# Review of minibinder substitutions against a Peptoniphilus protein

The target was the putative Se/S carrier protein-like domain-containing protein from Peptoniphilus.

Target sequence: MKRFVIAFDNQDQVYDALDATEDLGTRVIPLLPEIRESCGLALMGNIDDVDEAVKRLDEGRHPYNGVYLYEREGGKRKVEAL

Starting binder: SPEWDPNNVIRVEVDPQDIDRLIEFLRKLKFRFRRTGPRSLAVRVPPDWERELIEELVAFLIRRVRELRQ

All structures and effects on binding described here were computed predictions, not measurements.

1. The starting binder served as the first template. F25Y changed a helix 1 residue that only grazed target Y15. Looking at F25Y, the predicted binding verdict was neutral. The tyrosine brushed target Q11 and Y15, probably too lightly for its hydroxyl to matter, and the template kept F25.

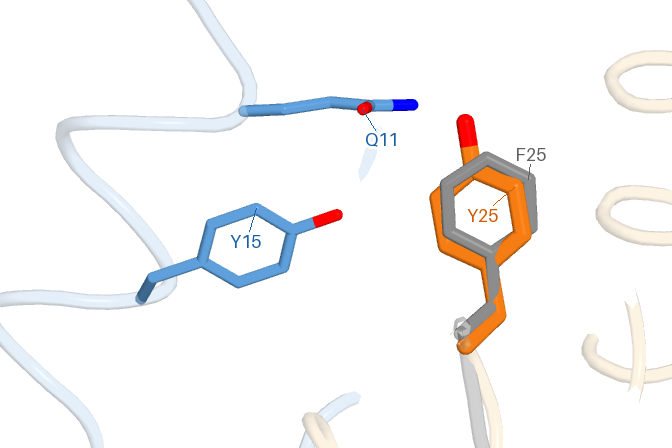
F25Y beside target Q11 and Y15, with the old side chain gray, the new one orange and target residues blue. These views use one predicted model apiece and draw its polar contacts as dashes; the text counts only contacts that most of the models share.

2. E52Y/F60N altered helix 2, where E52 lay at the fringe of target R72 and R77, and F60 rested on target C39, G40 and L41. On the matter of this pair, predicted binding suffered. The mutant could not be placed confidently and was dropped. Asparagine may have been too small and polar to replace the ring, though neither substitution was tested alone.

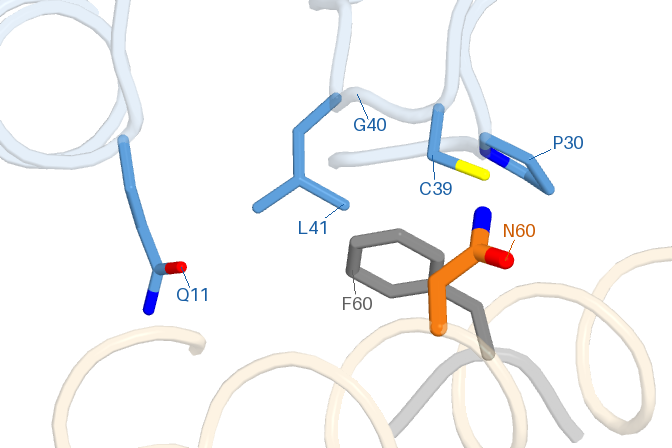
F60N with target Q11, P30, C39, G40 and L41.

3. R11L/F60P replaced the same phenylalanine along with R11, a strand 1 residue without lasting target contact. As far as binding the target went, the pair was predicted to be strongly detrimental. No reliable pose emerged, and the template stood. Proline lacks both an aromatic ring and a backbone NH, so it plausibly gave up packing while disturbing helix 2.

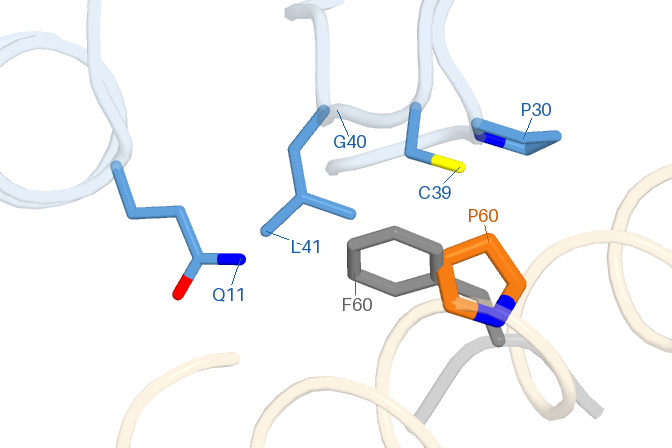
F60P with target C39, G40 and L41.

4. E52D/L53E/F60W changed the peripheral E52, the ring at position 60, and L53, which lay against target M44 from helix 2. Looking at these together, the computed verdict was strongly unfavorable. The mutant was discarded, with no dependable pose to show why. A charge beside the methionine or an oversized ring at position 60 could each have contributed.

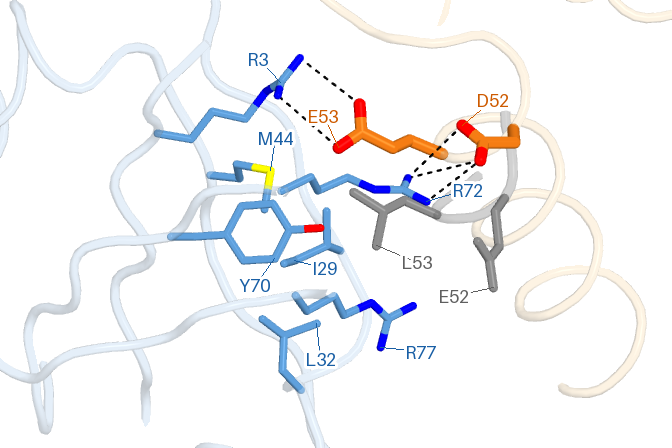
L53E and E52D with target I29, M44, Y70, R72 and R77.

5. E50W/E52Y/E56Q removed three acids from helix 2. E50 had leaned on target Y70 and R72, hydrogen bonding to the first and forming a salt bridge with the second, while E56 had paired with target R77. On the matter of this mutant, modelled binding suffered. Its placement was uncertain, and the template was retained. Losing negative charge opposite the target's arginines was a plausible cause.

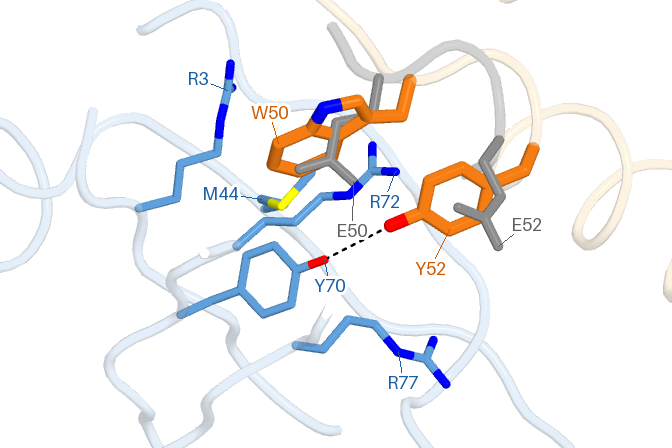
E50W and E52Y with target R3, M44, Y70, R72 and R77.

6. L29I reshaped a helix 1 side chain that sat against target Y15 and V28. As far as predicted binding went, L29I was beneficial. Isoleucine kept both partners, and binder L57 gained contact with target I29. Moving the branch nearer the backbone may have let neighboring hydrophobic groups fit more closely. This mutant became the template.

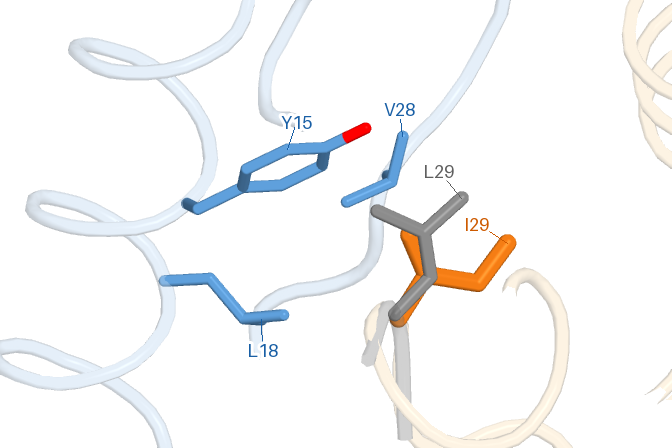
L29I with target Y15, L18 and V28.

7. K28R/F60Y changed K28, which lay along target Y15 from helix 1, and F60, then resting on target G40 and L41. Looking at the pair, the predicted verdict was favorable. R28 kept target Y15 and added a salt bridge to target D19. Y60 covered target C39, G40 and L41 and hydrogen bonded to target Q11. Each added a polar link without sacrificing packing, so either could have helped, and both were carried forward.

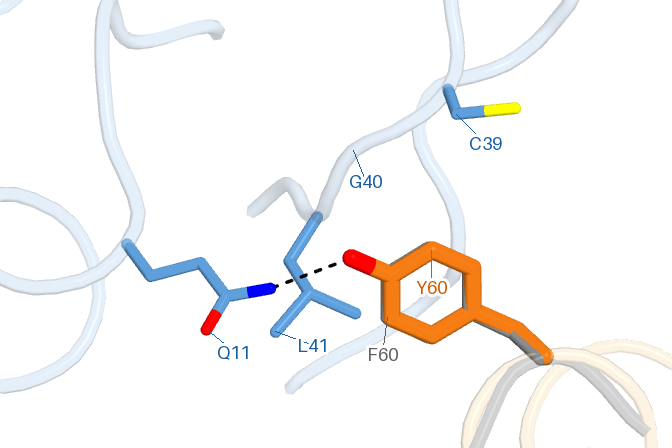
F60Y with target Q11, C39, G40 and L41.

8. R28Y/E56I replaced residues that formed salt bridges with target D19 and R77, respectively. On the matter of these substitutions, predicted binding suffered badly. Y28 still met target Y15 and hydrogen bonded to target D19, while I56 settled against target P30. Both bridges were gone, as was one from binder K30 to target D19. Extra hydrophobic contact apparently could not compensate, and the template stayed.

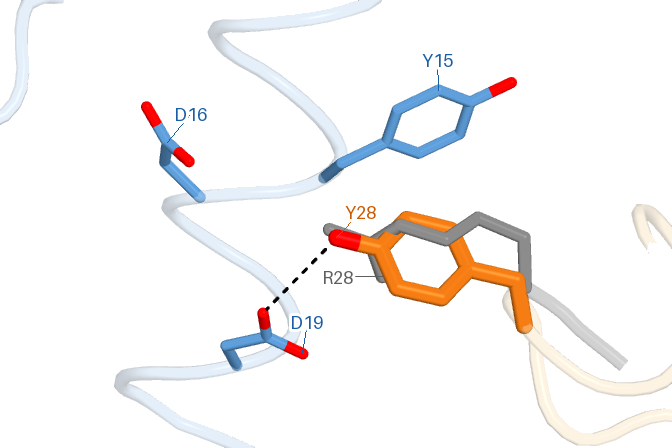
R28Y with target Y15, D16 and D19.

9. K30Q/E56L again replaced the partner of target R77, this time with loop residue K30, which touched target L18 and paired with target D19 and E22. For binding the target, the combination was predicted to be highly detrimental. Q30 retained target L18, hydrogen bonded to target E22 and had a backbone hydrogen bond with target R27, but L56 scarcely reached the target. Lost charge pairing at either site was the likely cost, and neither substitution was kept.

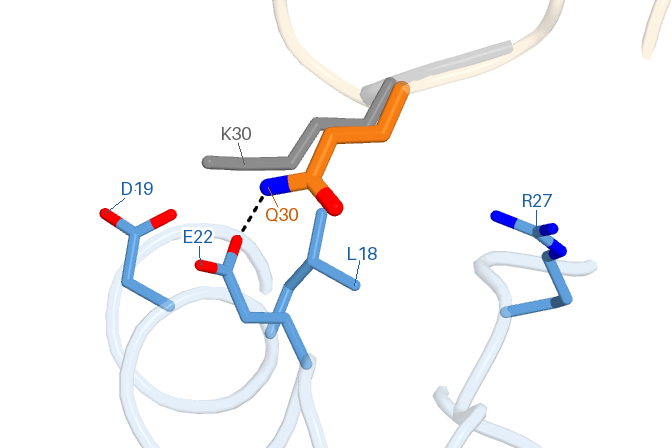
K30Q with target L18, D19, E22 and R27.

10. E50F/E52D/I54L lay wholly in helix 2. E50 engaged target Y70 and R72, E52 now also paired with that arginine, and I54 had no persistent target contact. Looking at the three, the computed verdict was favorable. F50 nestled among target R3, M44, Y70 and R72, D52 bridged target R72 and R77, and L54 stayed off the interface. The ring may have added packing while the aspartate preserved charge pairing, though their shares were not separated. All three entered the template.

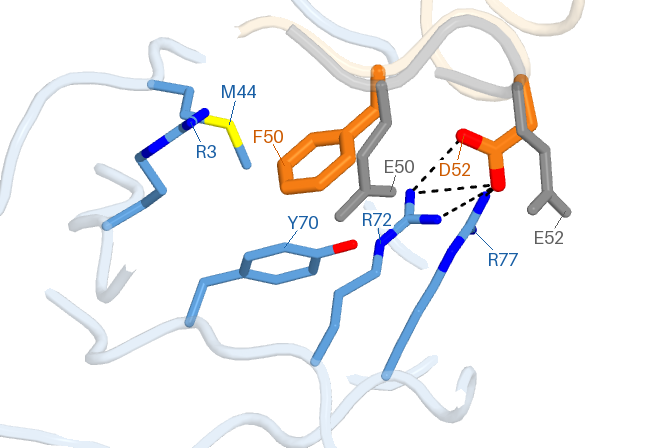
E50F and E52D with target R3, M44, Y70, R72 and R77.

11. P46Q replaced a loop proline that rested against target R27. On the matter of P46Q, predicted binding suffered. Q46 made a backbone hydrogen bond with that arginine, but those from binder K30 and D48 to the target disappeared, and binder W49 and F50 shifted their contacts. The proline's packing or rigidity may have been what mattered, and it was retained.

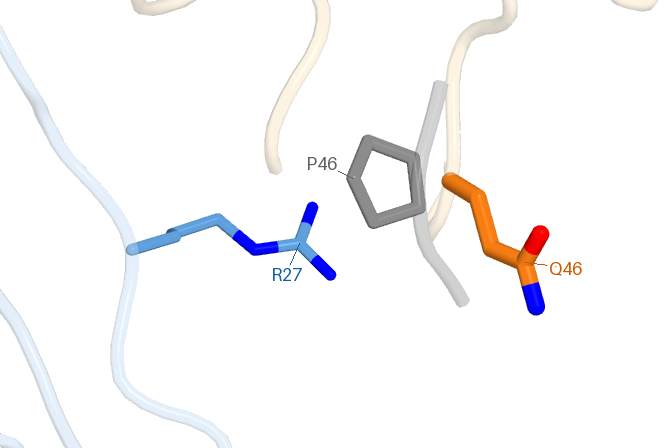
P46Q with target R27.

12. I29R/L57E put charges at binder I29, which touched target Y15 and V28, and at L57 in helix 2, which touched target V28 and P30. As far as modelled binding went, the pair was severely detrimental. No trustworthy pose was found, and the mutant was set aside. Burying charges against this largely nonpolar patch probably cost too much, since charged groups must first shed their water.

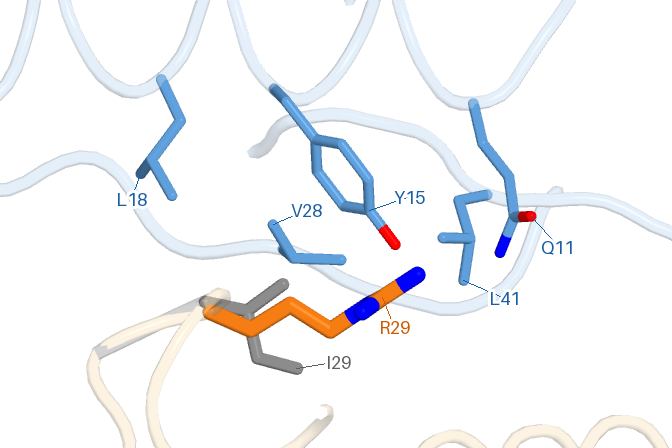
I29R, laid onto the earlier design's pose, with target Q11, Y15, L18, V28 and L41.

13. F31Y/P47D changed two loop residues: F31 lay against target R27, and P47 had no stable target partner. Looking at F31Y/P47D, the predicted verdict was favorable. Y31 hydrogen bonded to the backbone of target V28, and D47 formed a salt bridge with target R27. Contacts elsewhere shifted just as in mutant 11, suggesting that the gain came from one or both new polar links rather than from that rearrangement. This became the template.

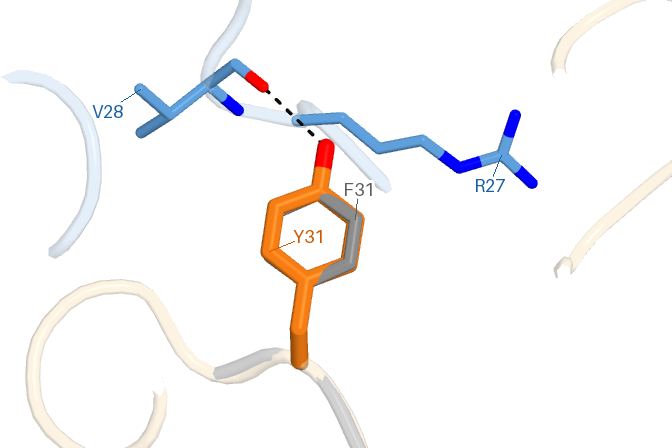
F31Y with target R27 and V28.

14. R28K/D47E/F50D altered the partners of target D19 and R27, together with F50, which by then lay on target R27 and I29. On the matter of this trio, computed binding suffered greatly. K28 kept only target Y15, E47 held no steady contact, and D50 traded its packing for polar links to target Y70 and R72. Conserving charge had preserved neither original salt bridge, so side-chain reach and shape probably mattered, as might the missing ring. The template was unchanged.

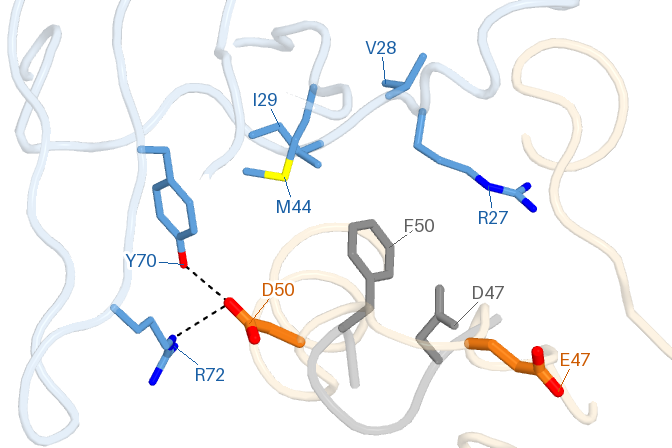
F50D and D47E with target R27, I29, Y70 and R72.

15. I29R alone replaced the isoleucine against target Y15 and V28. As far as binding went, it was predicted to be strongly detrimental. Arginine kept both contacts and hydrogen bonded to target Q11 and Y15, yet binder R28 and D47 lost their salt bridges and binder L57 left target V28. Although binder K30 regained target D19, the long charged side chain seemed to unsettle the wider interface. Isoleucine stayed.

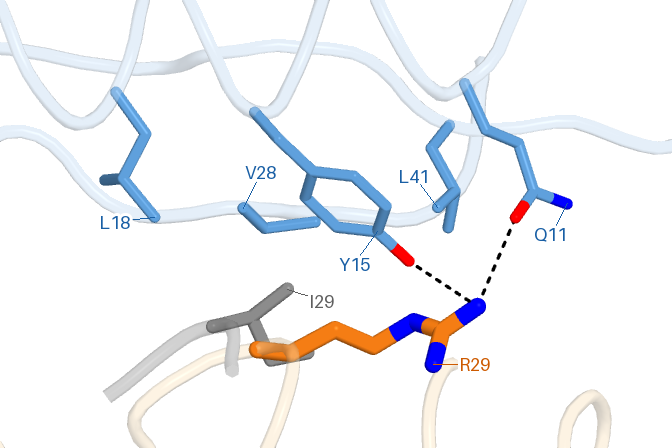
I29R with target Q11, Y15, L18, V28 and L41.

16. K30H/L53Q changed K30, by then resting only on target E22, and L53, still against target M44. Looking at this pair, the modelled verdict was strongly unfavorable. H30 kept target E22, whereas Q53 moved to target P30. Binder E56 lost its bridge to target R77, and binder L57 lost target V28. Disturbed helix 2 contacts offered one explanation, although the lysine's charge could also have mattered. Neither substitution was adopted.

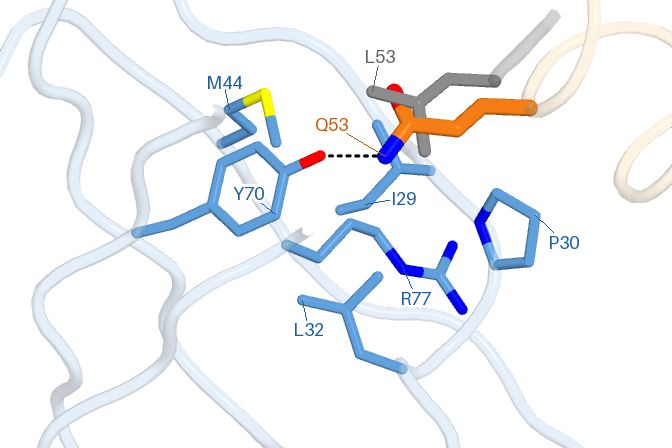
L53Q with target I29, P30, M44 and R77.

17. L53H replaced the same leucine beside target M44, this time alone. On the matter of L53H, predicted binding was essentially unaffected. Histidine lay against target I29, Y70 and R77 and hydrogen bonded to the tyrosine, while binder F50 took over target M44. Those contacts presumably offset the leucine's loss, so some polarity appeared tolerable here. The template kept L53.

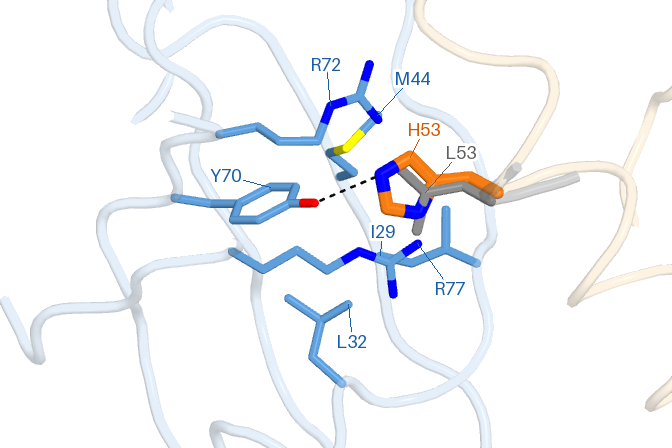
L53H with target I29, M44, Y70 and R77.

18. R64F changed a helix 2 residue that just skimmed target Q11. As far as expected binding went, R64F was neutral. The ring sat more fully against that glutamine, but covering a polar residue at the interface's edge probably offered little. It was not carried forward.

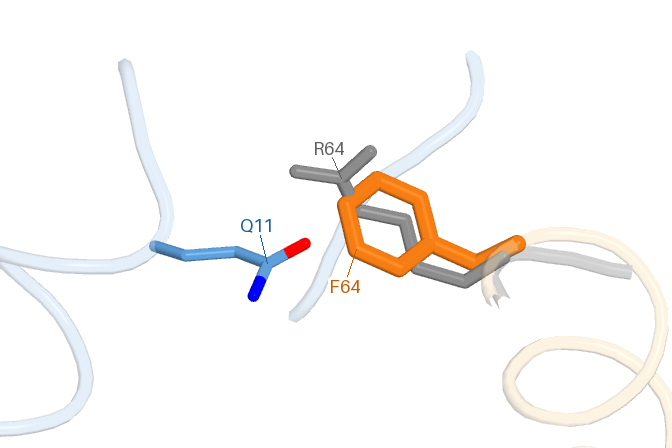
R64F with target Q11.

19. F50Y/Y60P altered F50, on target R27 and I29, and Y60, which engaged target Q11, C39, G40 and L41. Looking at the two, the predicted verdict was strongly unfavorable. Y50 kept its packing, reached target M44 and hydrogen bonded to target R3. P60 made no lasting contact, and binder D47 lost its salt bridge. Proline was the likelier culprit, though it was not isolated, and the template stood.

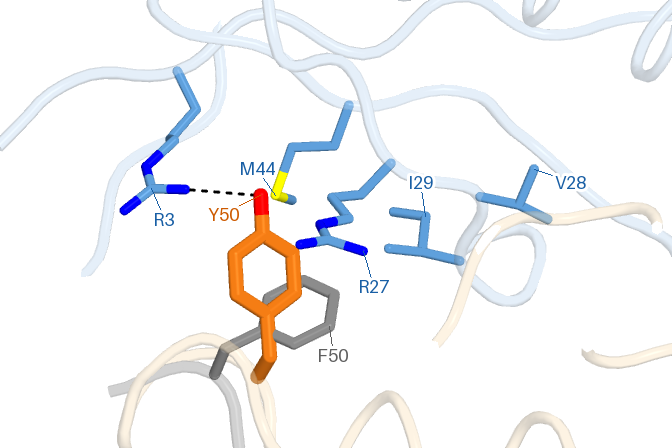
F50Y with target R3, R27, I29 and M44.

The best design was mutant 13, carrying K28R/L29I/F31Y/P47D/E50F/E52D/I54L/F60Y. It was predicted to bind far better than the starting binder, with a confidently modelled interface.

Final sequence: SPEWDPNNVIRVEVDPQDIDRLIEFLRRIKYRFRRTGPRSLAVRVPDDWFRDLLEELVAYLIRRVRELRQ

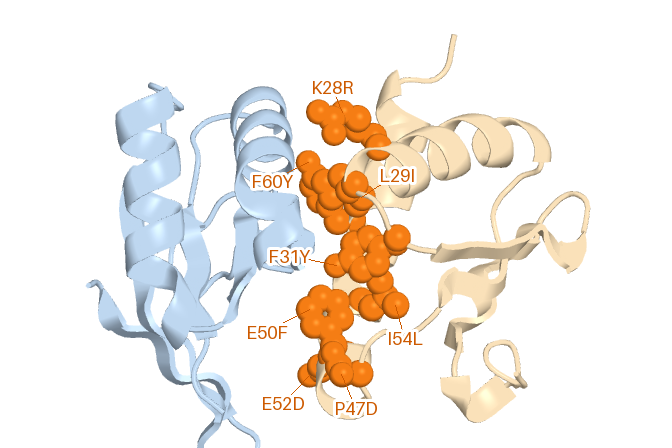
The whole final complex, with the target pale blue, the binder pale orange and side chains that differ from the start as orange spheres.

The predictions favored a hydrophobic center, with binder I29 against target Y15 and V28, and binder L57 across target V28, I29 and P30. Binder W49 and L53 covered target M44, although histidine was tolerated at position 53, and binder P46 was preferred to glutamine beside target R27. The favored combinations also had aromatic rings at binder positions 31, 50 and 60: a tyrosine bonding to the backbone of target V28, a phenylalanine on target R27 and I29, and a tyrosine over target C39 to L41 that reached target Q11.

Around that center, the predictions favored complementary charges. Binder R28 and K30 faced target D19 and E22, while binder D47, D52 and E56 paired with target R27, R72 and R77. These charge and ring preferences came from combined substitutions, so their individual weights remained uncertain.

The clearest single change to avoid was arginine at binder position 29. Predicted binding also fell in every mutant that replaced E56, put proline, asparagine or tryptophan at position 60, or placed an acid at position 53 or 57. New hydrogen bonds were no guarantee of improvement, and appeared most useful when the central packing and surrounding salt bridges survived.